# Designing a minibinder against a Campylobacterota pyrophosphokinase

A lone tryptophan, the only one in the target, sits on a helix at the binding site, which also offers several aliphatic side chains and a lysine-bearing strand. The target is 2-amino-4-hydroxy-6-hydroxymethyldihydropteridine pyrophosphokinase from Campylobacterota, an enzyme of folate biosynthesis. The binder has 69 residues and meets it with an N-terminal loop and two helices.

Target sequence: MVKRKKLNDTLTLIFTPHFPYNAKRNSRMRYRALLGIGGNIGDVVRRFEHLFVYLQHSRSVHLLETAPILKNPPFGFTEQEDFMNSLLLIETDMTPRELLHYVLHAEKRFGRKRLFKDGPRTLDIDLIFYEDITMESRELTLPHPGWMKRTSVLVPLSMMKKVI

Starting binder: EEVDYKNFTFKMFTKVRKKLKKKTEEFEKEMKERIKKTGDEEETNKIILEYLEKVIEEYLKEMEKEALK

Predicted starting complex, target first:
């Protein structure tokens, strides 16, 4: 069942079967990462639920927790549909670069479209944190730049239990 | 206020959350008590938003302090 709680004129919390989610057990995988997910094209709630099932059957990651979904205004380019955003806490044995390639592959499976920076998207998966690693390269910056100022991250994050 | 969060790690965030745990638990308790007193869904959603704003404000303040150390 999908439940919606309109918080104000611009923000709505959306609760679905797997958003939020908390795993009963940790895995034996060594590393924790926090991923951000977002999109504003098509049936985003259904796509997030399908992504959950995809990750739940993965041998490369173990889902520990997801946040509720936040419907919120777009960041940057404002002449587009509102975004739906959530967070995934995972365990993995993959390196940051391997995890990046894994999430890029997942984006392609769900029909990734990105026409221009900050424009409409079917599915984005961003790496926000990976353990205590800091790095900056052409492909990957960790922690994700600007995450601290984004409502699309802070609101779902404030509702998570295991990210501590 | 040009705090650079590039090096703000998961461990630093965890430290902030531990520091704020008691205060945020008190905010949550207050929110739940207020929600019990209203049967109105719109008022419940306003109370939830107020709670989230307080939690986020505290996190932003403490994260800034931690980042400036």
């Amino acid at each position: 069942m999908v439940k919606r709680k309109k918080l104000n004129d611009t923000l709505t919390l959306i609760f679905t079967p797997h958003f939020p989610y908390n795993a009963k057990r940790n895995s034996r995988m060594r590393y924790r990462a926090l991923l951000g997910i977002g999109g504003n094209i098509g049936d985003v709630v259904r796509r997030f639920e399908h992504l959950f099932v995809y990750l739940q059957h993965s041998r490369s990651v173990h889902l520990l927790e997801t946040a509720p979904i936040l419907k919120n205004p777009p960041f940057g380019f404002t002449e587009q549909e509102d975004f739906m955003n959530s967070l995934l806490l995972i365990e993995t044995d993959m390196t940051p670069r391997e995890l990046l390639h894994y999430v890029l592959h997942a984006e392609k499976r769900f029909g990734r479209k990105r026409l221009f920076k900050d424009g409409p998207r079917t599915l984005d998966i961003d790496l926000i944190f990976y353990e205590d690693i800091t790095m900056e390269s052409r492909e990957l910056t960790l922690p994700h730049p600007g995450w601290m100022k984004r409502t699309s991250v802070l609101v779902p994050l404030s509702m998570m239990k295991k990210v501590i | 206020e040009e705090v650079d969060y590039k090096n703000f790690t998961f461990k630093m965030f965890t430290k902030v959350r531990k520091k704020l745990k008691k205060k945020t638990e008190e905010f949550e308790k207050e929110m739940k008590e207020r929600i019990k007193k209203t049967g109105d869904e719109e008022e419940t959603n306003k109370i939830i938003l107020e709670y989230l704003e307080k939690v986020i404000e505290e996190y932003l303040k403490e994260m800034e302090k931690e980042a400036l150390k």

Each round makes one mutation in the incumbent, the best design so far, and compares the result with it. All structures and outcomes here are computational predictions, and none has been checked in the laboratory.

## Round 1: p.Thr9Leu

Binder Thr9, in the loop just before helix 1, rests against target Asp132. With leucine in its place, the design ranks far lower, and the starting binder remains the incumbent.

No reliable placement on the target emerges for the variant, so its contacts cannot be read. A larger, purely nonpolar side chain may be a poor neighbor for the aspartate, where threonine offers a compact shape and a hydroxyl.

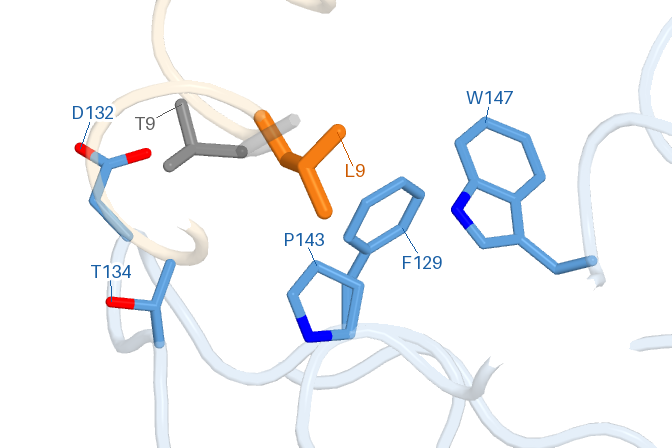
The p.Thr9Leu variant is laid onto the incumbent's pose, with the old side chain in gray, the new one in orange and target Phe129, Asp132, Thr134, Pro143 and Trp147 in blue. Here and below, any dashes link polar atoms that lie close in one sampled model; the discussion ignores those that don't recur across predictions.

## Round 2: p.Val3Pro

Proline replaces binder Val3, a loop residue that makes no lasting contact with the target. The ranking is essentially unchanged, and the mutation is not kept.

Pro3 also stays clear of the target, while binder Arg17 picks up a contact with target Val163. This end of the chain seems to accept a stiffer backbone without profiting from it.

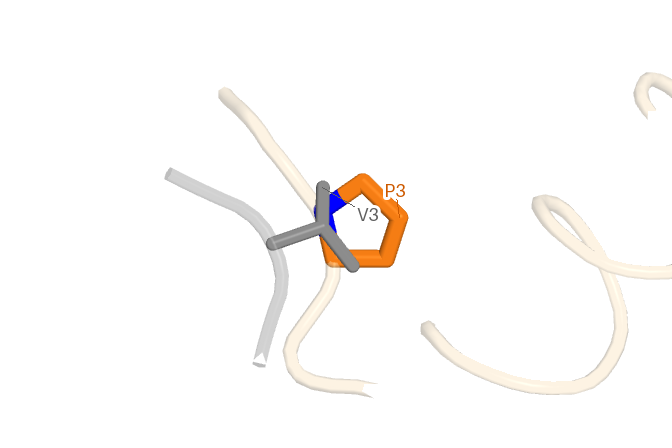
The site of p.Val3Pro is shown, with no target residue near enough to draw.

## Round 3: p.Ile48Arg

On helix 2, binder Ile48 lies against Lys5 and Leu7 of a target strand. Changing it to arginine is computed to be unfavorable, so isoleucine stays.

Arg48 still reaches both residues but brings its positive charge close to that of target Lys5, and binder Asn45 loses its packing against the same lysine. Repulsion is the likely cost. New contacts from binder Phe10 to target Leu89 and from binder Leu52 to target Leu7 do not make up for it.

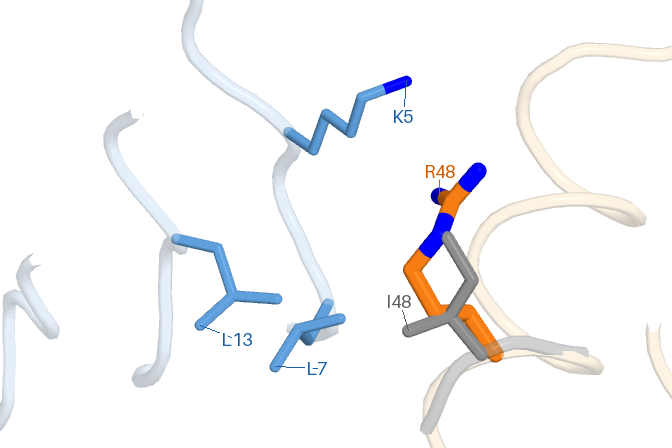
The p.Ile48Arg mutation appears beside target Lys5, Leu7 and Leu13.

## Round 4: p.Lys6Thr

Binder Lys6, in the loop, forms a salt bridge with target Glu136. A threonine here ranks about level with the incumbent, which is retained.

The salt bridge disappears, and Thr6 only grazes target Pro143. Elsewhere, binder Thr9 gains a hydrogen bond to target Asp132, binder Thr14 gains one to the backbone of target Ile164, and binder Phe10 meets target Arg32. Either these offset the loss or the bridge contributes little.

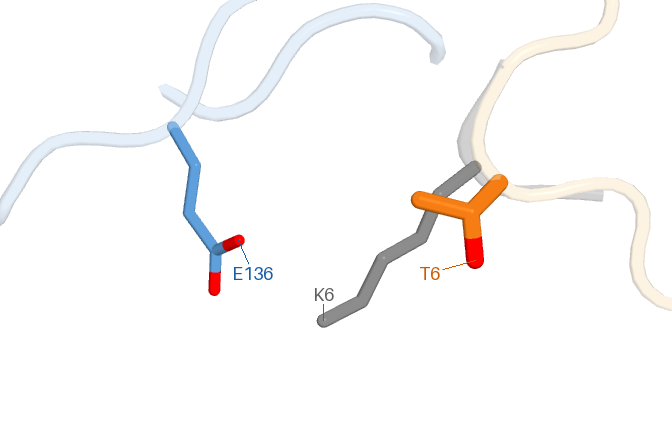
Target Glu136 is drawn next to p.Lys6Thr.

## Round 5: p.Lys6Ala

The same binder lysine, the partner of target Glu136, is now cut back to alanine. The ranking hardly moves, and Lys6 remains.

Ala6 brushes target Thr134, Leu142 and Pro143, and binder Phe10 gains a contact with target Leu89. Two different replacements have removed the salt bridge without a clear penalty, which suggests it is dispensable. Ion pairs open to water often add little, since both charges are well solvated when apart.

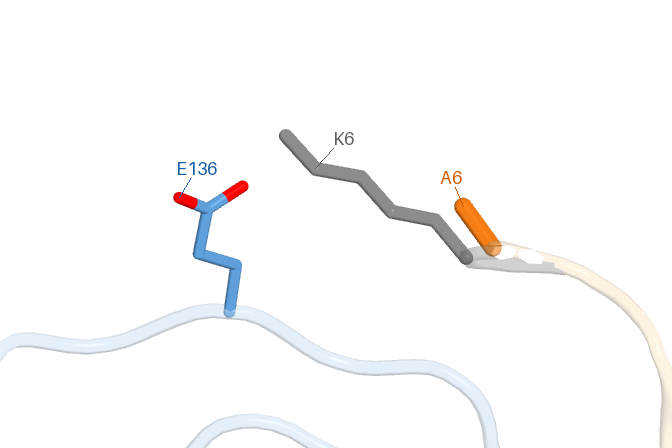
The p.Lys6Ala mutation is shown with target Glu136.

## Round 6: p.Ile56Thr

Binder Ile56, on helix 2, sits against Leu154 and Val155 of a target helix. Substituting threonine is computed to be roughly neutral and is not carried forward.

Thr56 holds both contacts, and binder Leu60 now touches target Leu154. Threonine branches at its beta carbon as isoleucine does, so it plausibly preserves the relevant shape despite being smaller and more polar.

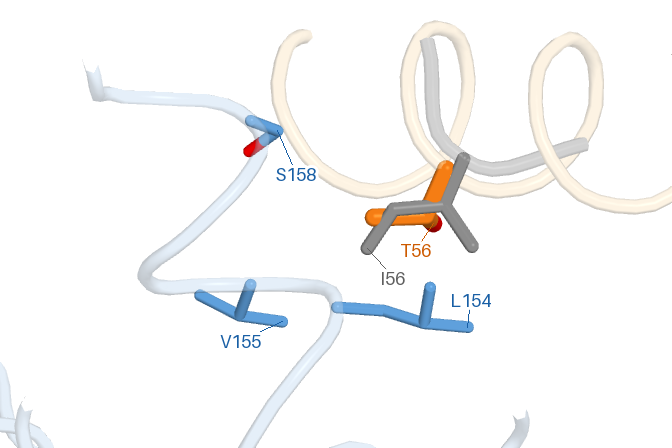
Target Leu154, Val155 and Ser158 are drawn around p.Ile56Thr.

## Round 7: p.Ile56Leu

Leucine takes the place of the same binder isoleucine, opposite target Leu154 and Val155. This variant ranks lower and is set aside.

Leu56 keeps the contact with target Leu154 but loses Val155. Leucine matches isoleucine in size and is similarly hydrophobic, but it branches one carbon farther out. Together with the threonine result, this suggests that branching near the backbone matters more here than hydrophobicity alone.

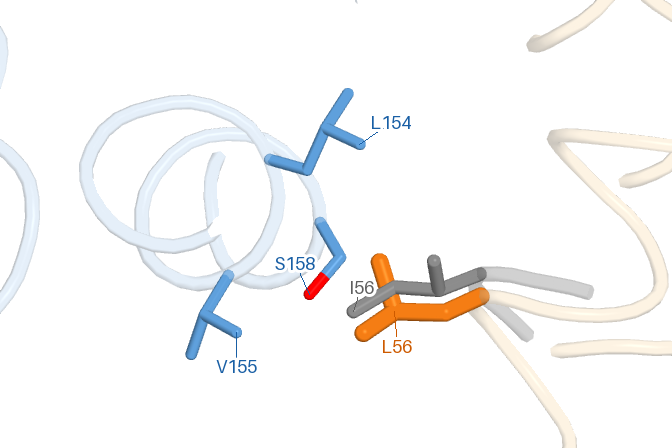
The p.Ile56Leu mutation is seen with target Leu154, Val155 and Ser158.

## Round 8: p.Tyr5Glu

Binder Tyr5, a loop residue that leans on target Met148, becomes glutamate. The two designs rank about the same, and the incumbent stands.

Glu5 finds no consistent partner on the target. Aromatic rings often pair well with methionine, but this particular pairing appears to be peripheral.

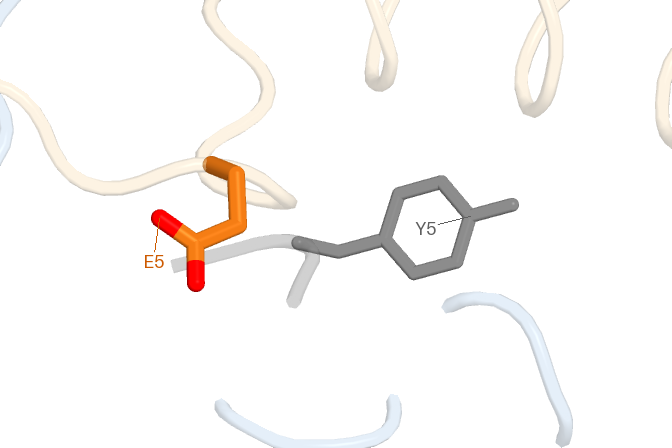
For p.Tyr5Glu, the old binder is laid onto the new pose, with no target residue close enough to draw.

## Round 9: p.Ile48Pro

Proline is placed at binder position 48, where isoleucine contacts target Lys5 and Leu7. The mutation is computed to be strongly unfavorable and is dropped.

The prediction does not settle on a dependable binding arrangement. Proline lacks the backbone NH that helical hydrogen bonding requires, so it probably distorts helix 2 where that helix meets the target strand.

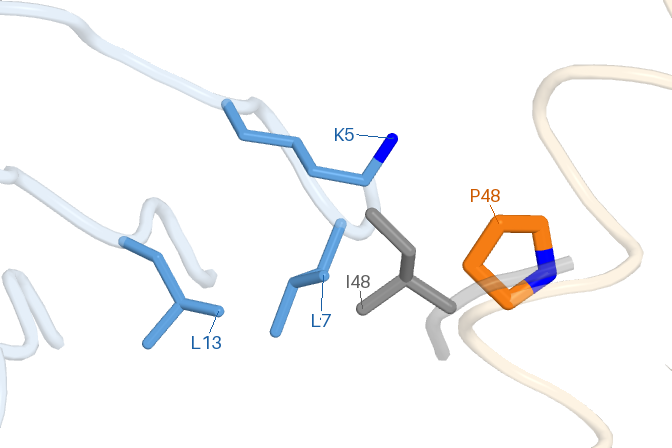
Target Lys5, Leu7 and Leu13 accompany p.Ile48Pro in this close-up.

## Round 10: p.Phe13Lys

Binder Phe13, on helix 1, nestles against target Leu157 and Val163. Lysine at this position ranks far below the incumbent, which keeps its phenylalanine.

The variant's position on the target is too uncertain to assign contacts. A likely explanation is that a charged, flexible chain cannot stand in for a ring among nonpolar neighbors, where it would have to shed water with little in return.

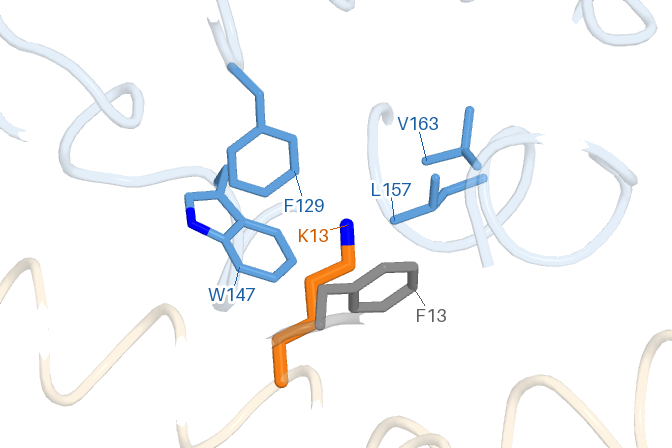
The p.Phe13Lys mutation is shown among target Phe129, Trp147, Leu157 and Val163.

## Round 11: p.Asn45Asp

Binder Asn45, on helix 2, touches target Lys5 and Lys6 and hydrogen bonds to the backbone of the latter. Exchanging it for aspartate sends the design far down the ranking, and asparagine is retained.

Asp45 forms a salt bridge with target Lys5 but gives up the backbone hydrogen bond and the packing. Asparagine's amide can donate a hydrogen bond and a carboxylate cannot, which may explain why so similar a shape fares so differently. Gains elsewhere, from binder Thr9, Phe10 and Arg17 to target Asp132, Arg32 and Val163 respectively, do not rescue it.

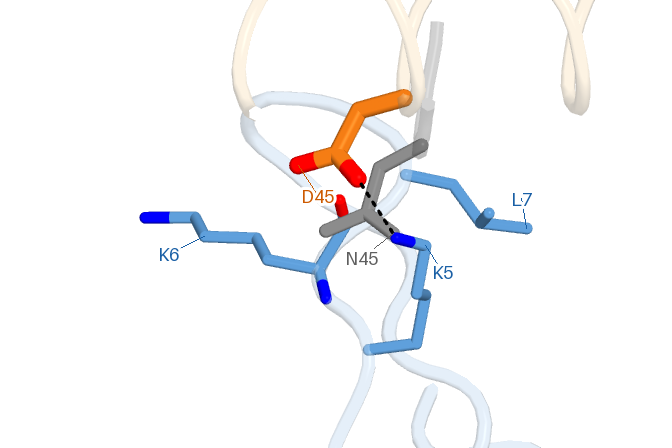
Target Lys5, Lys6 and Leu7 are drawn beside p.Asn45Asp.

## Round 12: p.Tyr59Met

Methionine replaces binder Tyr59, a helix 2 residue with no persistent target contact. The result ranks higher and becomes the incumbent.

Met59 settles against target Ser158, as does binder Val55. On helix 1, binder Arg17 gains a hydrogen bond to the backbone of target Leu157, and binder Phe10 reaches target Leu89. The slimmer, more flexible side chain may let both helices seat more closely than the tyrosine ring allows.

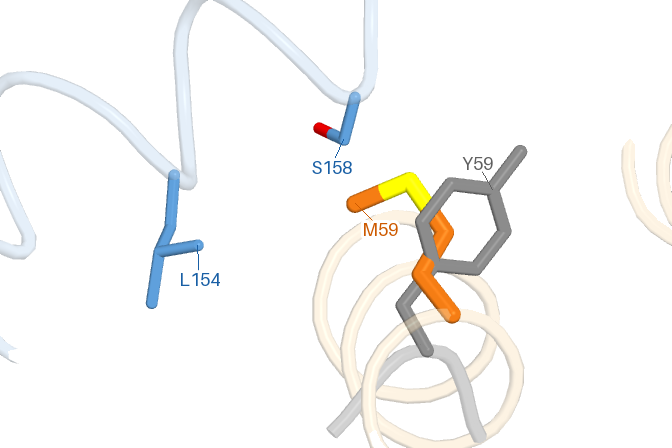
The p.Tyr59Met mutation appears with target Leu154 and Ser158.

## Round 13: p.Leu52Ile

Binder Leu52, which contacts target Met159 from helix 2, changes to isoleucine. The swap is computed to be favorable, and it joins Met59 in the new incumbent.

Ile52 keeps target Met159 and adds Val155, while binder Phe13 gains a contact with target Phe129. Moving the branch point seems to fit the same nonpolar bulk more snugly against the target helix.

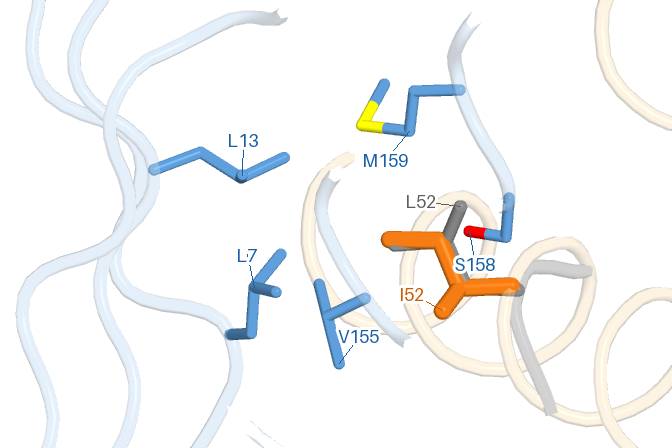
Target Leu7, Leu13, Val155, Ser158 and Met159 are drawn around p.Leu52Ile.

## Round 14: p.Val16Ala

Binder Val16, on helix 1, has no stable contact with the target. Shortening it to alanine lowers the ranking, so valine stays.

Ala16 makes no such contact either, but binder Ile52 loses its hold on target Met159. The effect is presumably indirect: valine may support the packing between the binder's helices that positions the interface side chains.

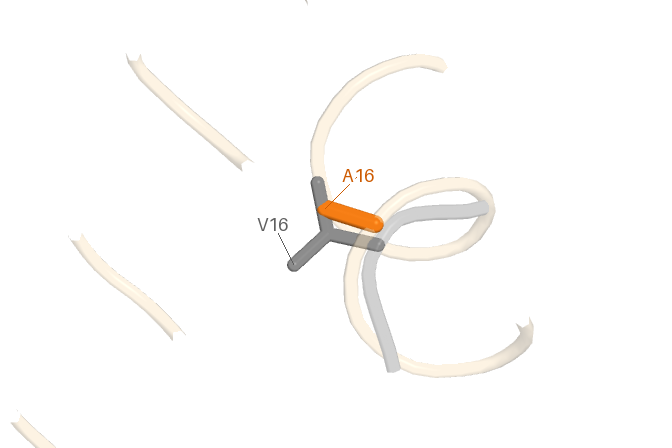
The site of p.Val16Ala is shown, with no target residue within drawing range.

## Round 15: p.Phe8Glu

In the incumbent, binder Phe8 extends from the loop onto target Trp147, the site's tryptophan. Glutamate here is computed to be unfavorable and is not adopted.

Glu8 has no regular target partner, and the binder shifts position. Binder Tyr5, Thr9 and Phe10 lose their contacts with target Met148, Asp132 and Arg32 respectively. Binder Phe10 instead meets target Asp132 and Pro143, and binder Thr14 also reaches that aspartate. The aromatic contact with the tryptophan probably helps hold the loop in register.

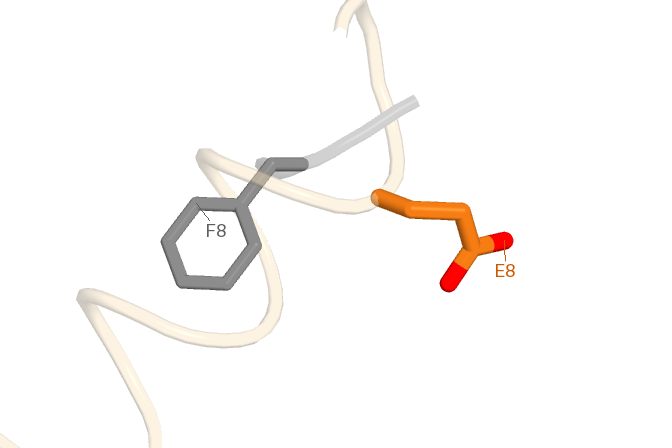
For p.Phe8Glu, the old binder is overlaid on the new pose, with no target residue near enough to appear.

## Round 16: p.Thr24Ile

Binder Thr24, on helix 1 and without a sustained target contact, becomes isoleucine. The ranking shows no real change, and the incumbent is kept.

Ile24 does not engage the target either. The salt bridge from binder Lys6 to target Glu136 is lost, for reasons the contacts do not reveal, and once more its absence carries no evident cost.

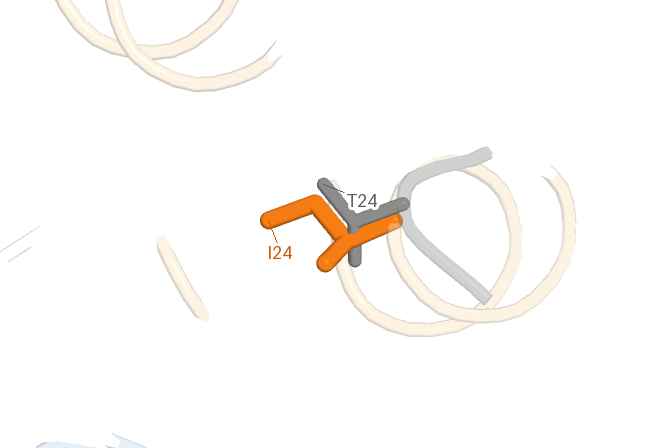
The p.Thr24Ile mutation is shown, with no target residue close enough to include.

## The resulting design

The best design overall carries p.Tyr59Met and p.Leu52Ile. It ranks far higher than the starting binder, and its interface is predicted with confidence.

Final binder: EEVDYKNFTFKMFTKVRKKLKKKTEEFEKEMKERIKKTGDEEETNKIILEYIEKVIEEMLKEMEKEALK

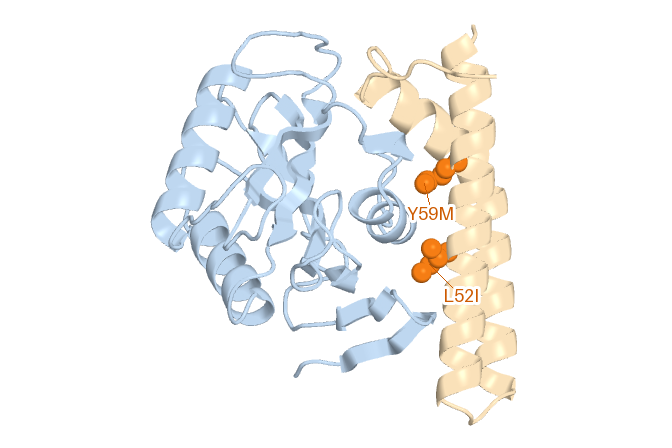
The whole final complex shows the target in pale blue and the binder in pale orange, with the side chains from p.Leu52Ile and p.Tyr59Met as orange spheres.

## What this target wants from a binder

The predictions favor a close fit between binder helix 2 and the target helix running from Leu154 to Met159. Isoleucine is preferred to leucine at binder positions 52 and 56, threonine is tolerated at 56, and methionine is preferred to tyrosine at 59. Against the target strand from Lys5 to Leu7, they favor a neutral amide at binder position 45 that can hydrogen bond to the backbone, and a nonpolar, helix-compatible residue at 48.

In the binder's loop and helix 1, the favored residues are aromatic Phe8 and Phe13, both touching target Trp147 in the final model, along with compact Thr9 beside target Asp132 and Val16 as a likely internal support. Binder Phe10 also lies in the interface, though no mutation tests it. Binder positions 3, 5, 6 and 24 tolerate the replacements tried.

The predictions argue against charge in place of the binder's rings at 8 and 13, leucine at 9, alanine at 16, arginine or proline at 48, and trading the backbone hydrogen bond at 45 for a salt bridge.